# Varying a minibinder against a YwqH-like protein

The target is a YwqH-like family protein from an unclassified Peribacillus.

Target sequence: MSYLTDLQSELTLKKQQVEKLKTCKHELDSLQGEFLQNERVVTKPALSSQTWHGTLATDFTEVREDLELAYKDLSQSQLNAAITAIENKIMSLQSEITSLETRITAEIERLAREEEEKRRQEKLRKD

Starting binder: DEIKEVLKGVLSMSPEDQKEFAKQFKKVSTIAISALLDFIDDIGDDDDDDLIDFAEYFYLLIIRVLRALVKKKQ

Here is the predicted structure of the unmutated complex.
Amino acid sequence: MSYLTDLQSELTLKKQQVEKLKTCKHELDSLQGEFLQNERVVTKPALSSQTWHGTLATDFTEVREDLELAYKDLSQSQLNAAITAIENKIMSLQSEITSLETRITAEIERLAREEEEKRRQEKLRKD
Amino acid sequence: DEIKEVLKGVLSMSPEDQKEFAKQFKKVSTIAISALLDFIDDIGDDDDDDLIDFAEYFYLLIIRVLRALVKKKQ
């Protein structure tokens, strides 16, 4: 009973962790969508060639490149890494859940066989 | 849209202030993502990891810090 109870508690915990990760992934997907939706605000051309020439136009271009790179790093690269890490962790936990379910079934069957053997031995002792 | 409002504020700043904002944005986002990745990696190794909504925490950290940076320059 203690071993079976421990397995069942671990299974419940793993399932809760998967549901939390699915919720987190959904929220990060939504947040990533918001960042991507606003990416054009940062990537729009800042200047027309007729308005900005020489050093001043170069200075604005360099500043916009720095901002654009930092923004795209978050909106694409870093958020993708986090979402992928969540997906991989969900897959790992689901594999552990499958293993726990098999072990729980095996333990239930083992306990049933142990109970049957006890009843058989008691019968023999009575006679 | 909170992200759009912050970006509009940034683009209205001087080029020097925009460059400083980009540096701070990268710094804050890197820290927040690193913390999130560490949390994800630790799930399953510890019994007491059930209480943090990291997506909401990450969003609040990024948006609140960026708004504060824009407001200080205005």

Every structure and binding effect here is a computational prediction, with no experimental measurement behind it.

## I3P/V10E/Y59A

The mutant modeled here is I3P/V10E/Y59A, and it appears to impair binding severely. In the binder's first helix, I3 rests against the target's E34, F35 and N38, and V10 against its L67. In the third helix, Y59 covers the target's L31. Proline and alanine keep no steady contact, glutamate only grazes the target's P45, and the binder shifts position. Losing so much nonpolar contact is the likely cause, so the starting design remains the baseline.

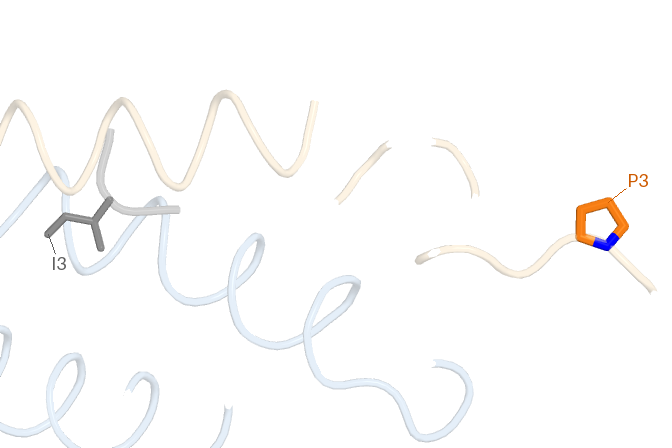
I3P with the old binder laid onto the new pose, the old side chain gray and the new one orange; target residues, blue in these close-ups, are too distant to be drawn. Each close-up shows one of several predicted models, with close polar atoms joined by dashes; the description keeps to bonds found in a majority of the models.

## I3E/A22T/L36W

With I3E/A22T/L36W in place, predicted binding falls steeply. The binder's E3 still reaches the target's F35 but sits near its E34, where like charges probably repel. In the second helix, T22 keeps alanine's partners, the target's D66 and L67. W36 extends beyond the target's L28 to C24, A82 and I86, while the binder's L37 and F58 each lose a contact, perhaps because the large ring crowds them.

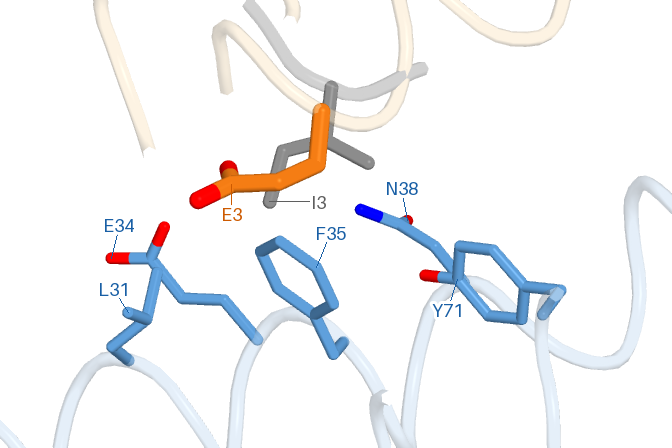
I3E beside the target's L31, E34, F35, N38 and Y71.

## F25I/D46W/F58I

The binder receives F25I/D46W/F58I, and the predicted outcome is a large decline. The mutant cannot be placed reliably on the target, so its contacts are unknown. In the baseline, the binder's F25 lies against the target's A70, Y71 and L74, and F58 against its L31, L74 and L79, while D46, in a loop, only brushes its Q17. Exchanging both rings for shorter, branched side chains may leave this hydrophobic surface poorly covered.

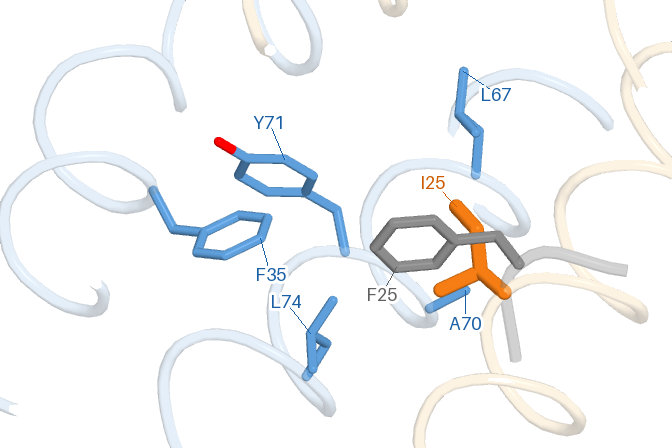
F25I with the target's F35, L67, A70, Y71 and L74.

## F21W/K26L/L37W

Put simply, F21W/K26L/L37W is predicted to make the binder stick far less tightly. Again, no trustworthy arrangement of the complex emerges. All three substitutions are in the second helix, where F21 meets the target's L67, K26 skims its A70 and L37 sits on its A82. The tryptophans may be too bulky for a helix lying so close to the target, though neither is tested alone.

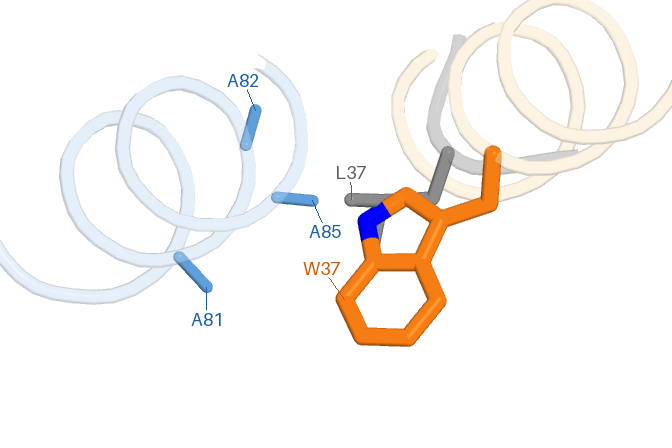
L37W next to the target's A81, A82 and A85.

## K19R/L37K/F58L

K19R/L37K/F58L modifies the binder next, and its computed affinity holds roughly steady. Where K19 hardly reached the target, R19 leans on its V63 and forms a salt bridge with its D66. In contrast, K37 only skims the target's A81, A82 and A85, and L58 gives up phenylalanine's contacts for a faint one with the target's L28. The new charge pair may offset the lost hydrophobic contact. The baseline is unchanged.

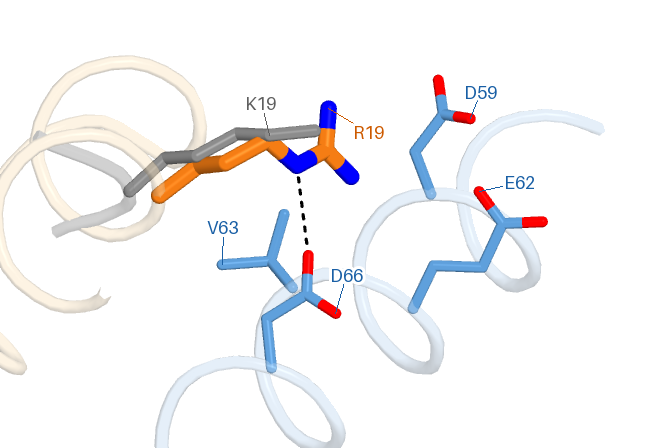
K19R facing the target's D59, E62, V63 and D66.

## D1N/A22S/I33L

Modeling D1N/A22S/I33L suggests that binding is essentially unaffected. At the binder's tip, N1 removes a negative charge near the target's E34 but loses a hydrogen bond to its N38. S22 stays against the target's D66 and hydrogen-bonds to the backbone of its L67. L33 keeps the target's Q78 and trades L74 for A82, which the binder's L37 lets go. These look like even exchanges, and none is carried forward.

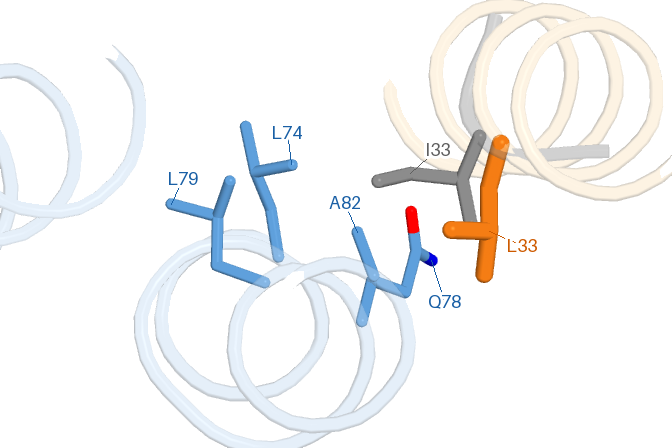
I33L among the target's L74, Q78, L79 and A82.

## K26R/S29M/A55S

With K26R/S29M/A55S in place, modeled binding falls. R26 gains a salt bridge to the target's D73 and contact with its L69 and A70, while M29 meets the target's L74 just as serine did. In the third helix, S55 leaves alanine's spot against the target's E27 and L28 for its C24. The binder's F25 and L36 also lose the target's Y71 and L28, respectively. These losses may outweigh the added salt bridge.

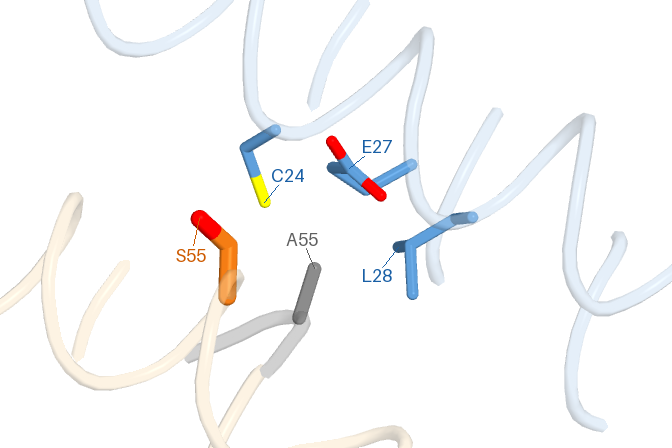
A55S near the target's C24, E27 and L28.

## P15Y/I40W/D50Q

The substitutions are P15Y/I40W/D50Q, and the result is a sharp decline in predicted binding. The mutant has no dependable placement on the target. In the baseline, the binder's P15 touches the target's F60, D50 grazes its K20, and I40 nestles against its A85, I86 and K89. Tryptophan may overfill that last site, although removing proline could also disturb the start of the second helix.

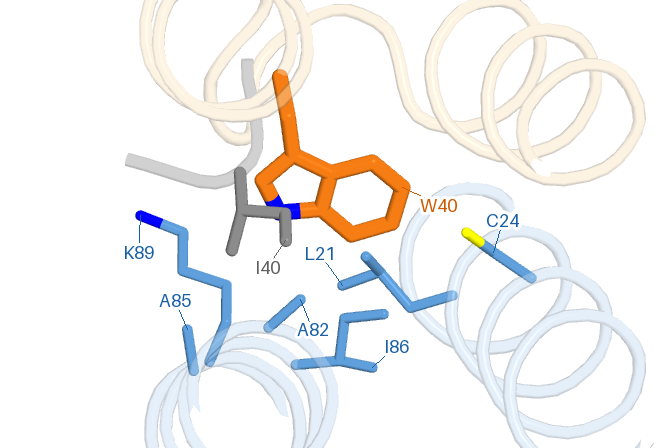
I40W laid onto the earlier design's pose, with the target's L21, C24, A82, A85, I86 and K89.

## L11I/D47F/Y59H

In short, L11I/D47F/Y59H is expected to loosen the binder's hold. I11 keeps leucine's contact with the target's R64 but misses its V41. F47, in the loop, settles against the target's L13, and H59 stays on its L31 while adding a hydrogen bond to its E27. Elsewhere, the binder's I3, Q18 and F25 each lose a partner, which hints at a poorer fit along the first two helices.

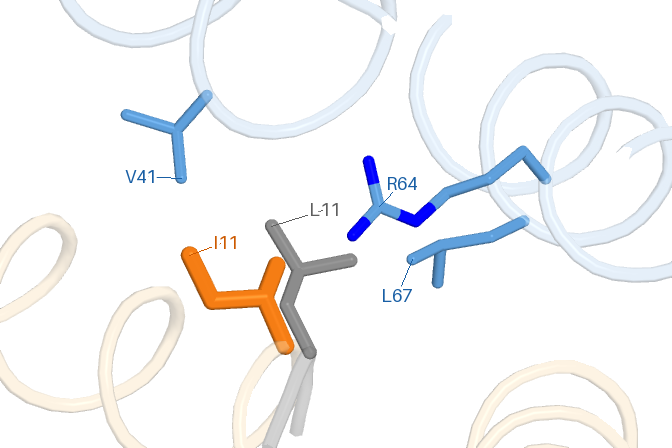
L11I with the target's V41, R64 and L67.

## L51I/I52D/L66M

The binder is altered through L51I/I52D/L66M, and its predicted affinity rises. In the loop before the third helix, L51 only brushed the target's K20 and I52 had no steady partner. Now I51 lies against the target's K20 and C24, and D52 against its K20 and T23. A negative side chain plausibly suits that lysine's neighborhood. Position 66 makes no lasting target contact before or after. Although the binder's D1 and L36 lose contacts, this mutant becomes the baseline.

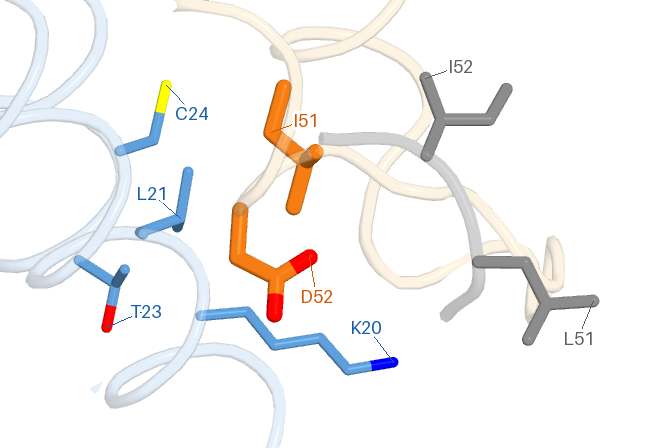
L51I and I52D with the target's K20, L21, T23 and C24, the old binder laid onto the new pose.

## A22V/I40Y/D49E

Here the model carries A22V/I40Y/D49E, which appears to weaken binding greatly. V22 keeps the target's D66 and L67, and E49 loses aspartate's faint contact with its K20. Y40 holds the target's A85 and I86 but exchanges K89 for C24, while the binder's I43, I51 and D52 each lose a contact. As with tryptophan, a large ring at position 40 may be too much, here apparently displacing the neighboring loop.

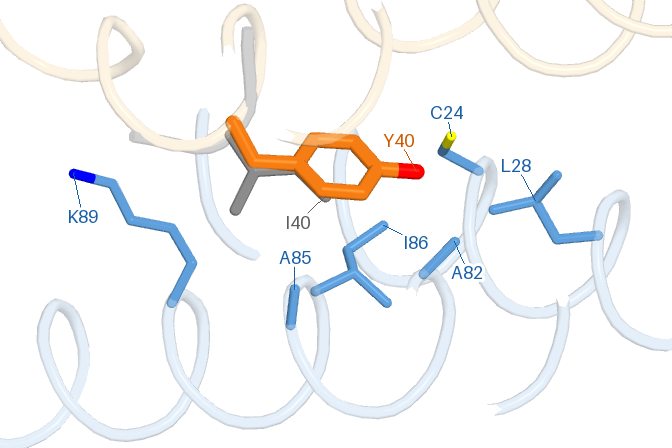
I40Y amid the target's C24, L28, A82, A85, I86 and K89.

## K4F/L37I/L60A

With K4F/L37I/L60A in place, computed binding rises. F4 rests on the target's V41, which lysine scarcely reached. I37 sits firmly on the target's A81, A82 and A85, where the baseline's leucine made only light contact. Both changes put nonpolar side chains against nonpolar surface, a plausible source of the gain. Position 60 has no steady target contact either way, and the binder's D41 gains a backbone hydrogen bond with the target's K89. This mutant is the new baseline.

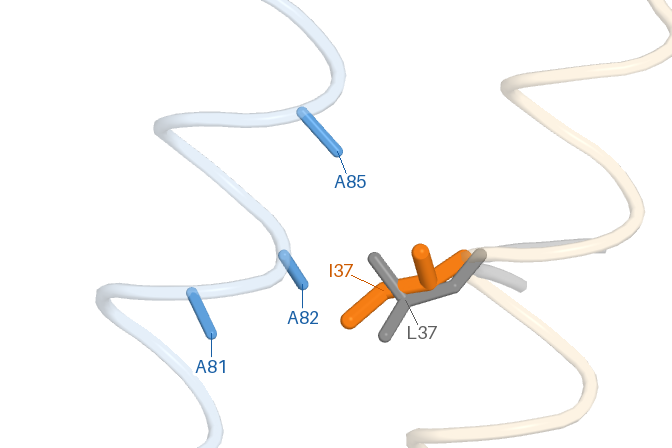
L37I against the target's A81, A82 and A85.

## I33E/I37M/Y59L

The next change is I33E/I37M/Y59L, and the predicted outcome is a steep decline. E33 keeps the target's Q78 but loses L74 and L79, leucines that offer little to a charged side chain. M37 preserves isoleucine's partners. L59 retains the target's L31 but drops tyrosine's contact with its F35 and hydrogen bond to its E34. The contacts point toward positions 33 and 59 without separating their effects.

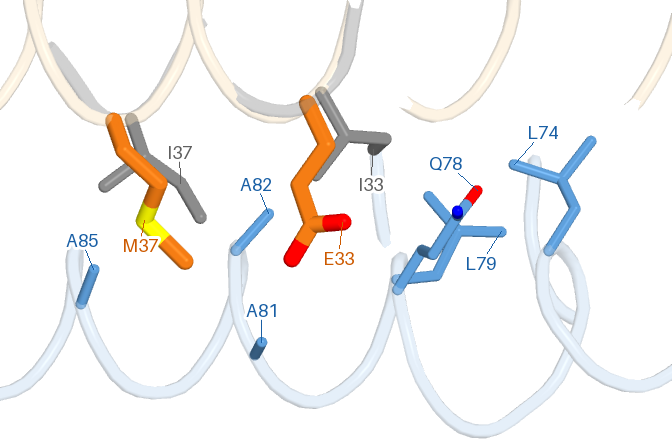
I37M and I33E with the target's L74, Q78, L79, A81, A82 and A85.

## F25L/I37R/F54Y

Simply put, F25L/I37R/F54Y makes the binder stick less tightly in the model. L25 keeps the target's A70 but swaps L74 for Y71. R37 only grazes the target's A81, leaving the alanine patch largely uncovered. Y54 keeps the target's C24 and trades L21 and I86 for L28. The binder's I33 also slips off the target's L74 and L79, so thinner hydrophobic contact along the second helix is a likely explanation.

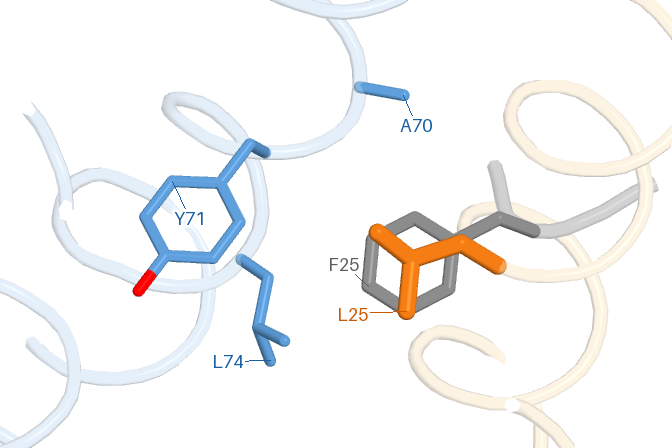
F25L beside the target's A70, Y71 and L74.

## K26A/I33V/I51L

Through K26A/I33V/I51L the binder is modified again, and its expected affinity falls. A26 cannot make the salt bridge that K26 forms with the target's D73 in this baseline. The shorter V33 reaches the target's Q78 but no longer its L74 or L79. Restoring leucine at position 51 keeps the target's K20 and L21 but loses Q17. Each substitution gives something up, so any of them could contribute.

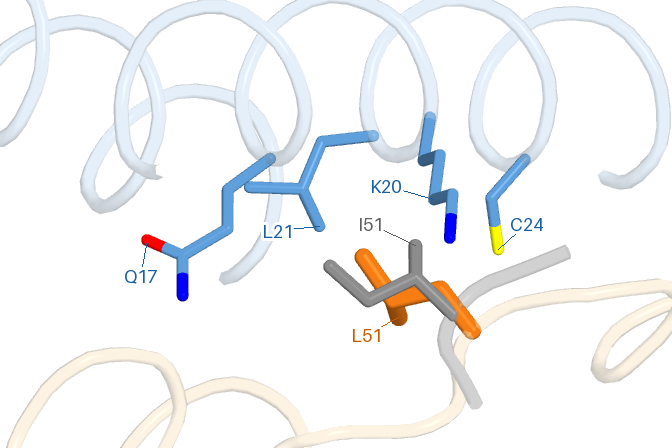
I51L with the target's Q17, K20, L21 and C24.

## L36F/F54M/E56L

The mutant modeled this time is L36F/F54M/E56L, and it appears to enhance binding. L36 made only glancing contact, whereas F36 fits against the target's L28, A82 and I86. M54 withdraws from the target's L21 and I86 and just brushes its C24, possibly making room for the new ring. The earlier W36, which came with a large predicted loss, had F54 still present. L56 removes a negative charge near the target's E27, probably easing repulsion. All three substitutions enter the baseline.

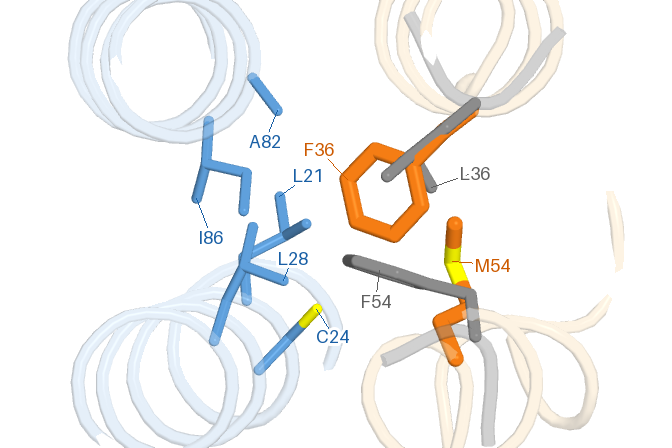
L36F and F54M among the target's L21, C24, L28, A82 and I86.

## D53G/A55G/Y59K

With D53G/A55G/Y59K in place, predicted binding stays about level. G53 lightly touches the target's E27, where aspartate had no steady contact. G55 exchanges alanine's contact with the target's E27 and L28 for a backbone hydrogen bond to E27. K59 stays on the target's L31, loses its F35 and forms a salt bridge with its E34. The polar gains may balance the nonpolar losses, and the baseline stands.

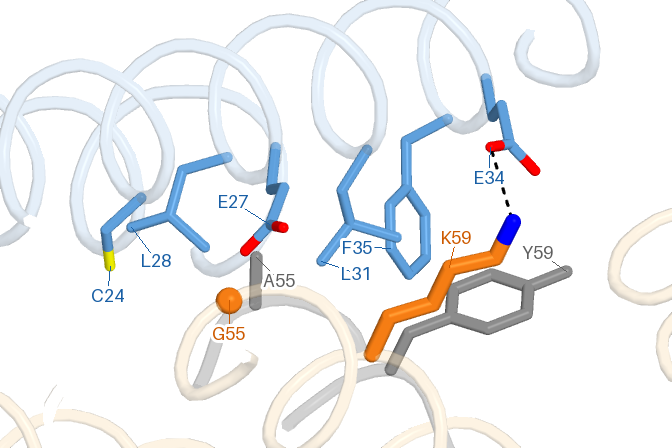
A55G and Y59K with the target's C24, E27, L28, L31, E34 and F35.

## What the predictions favor

The best design combines L51I/I52D/L66M, K4F/L37I/L60A and L36F/F54M/E56L. It is predicted to bind far better than the starting binder, with a confidently modeled interface.

Final binder: DEIFEVLKGVLSMSPEDQKEFAKQFKKVSTIAISAFIDFIDDIGDDDDDDIDDMALYFYALIIRVMRALVKKKQ

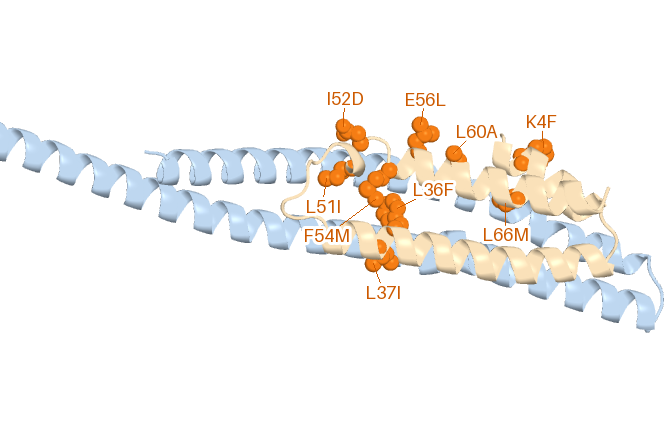
The whole final complex, with the target pale blue, the binder pale orange and the side chains that differ from the start as orange spheres.

The predictions favor broad hydrophobic coverage of the target's helices, though substitutions were always tested in groups and single-position lessons are inferences. In the binder's first helix, nonpolar I3, F4, L7, V10 and L11 cover the target's F35, V41, V42, L67 and Y71. The second helix follows the target from L67 to I86, favoring phenylalanine at 21, 25 and 36, a small residue at 22, isoleucine or leucine at 33, and isoleucine at 37 and 40. The loop's I43 and I51 meet the target's Q17 and L21, and the third helix sets F58, Y59 and I62 against its L79, L31 and F35.

Around this core, the models favor complementary charges: the binder's K26 with the target's D73, and its D52 with the target's K20. Lysine appears tolerable at 59, where it pairs with the target's E34, while alanine, histidine and leucine there all accompany predicted losses.

The predictions argue against acidic side chains near the target's E27 and E34, a charged or shortened residue at 33, large rings at 37 or 40, and giving up the ring at 25. Added bulk seems to pay only where there is room for it, and a new salt bridge does not reliably make up for lost hydrophobic contact.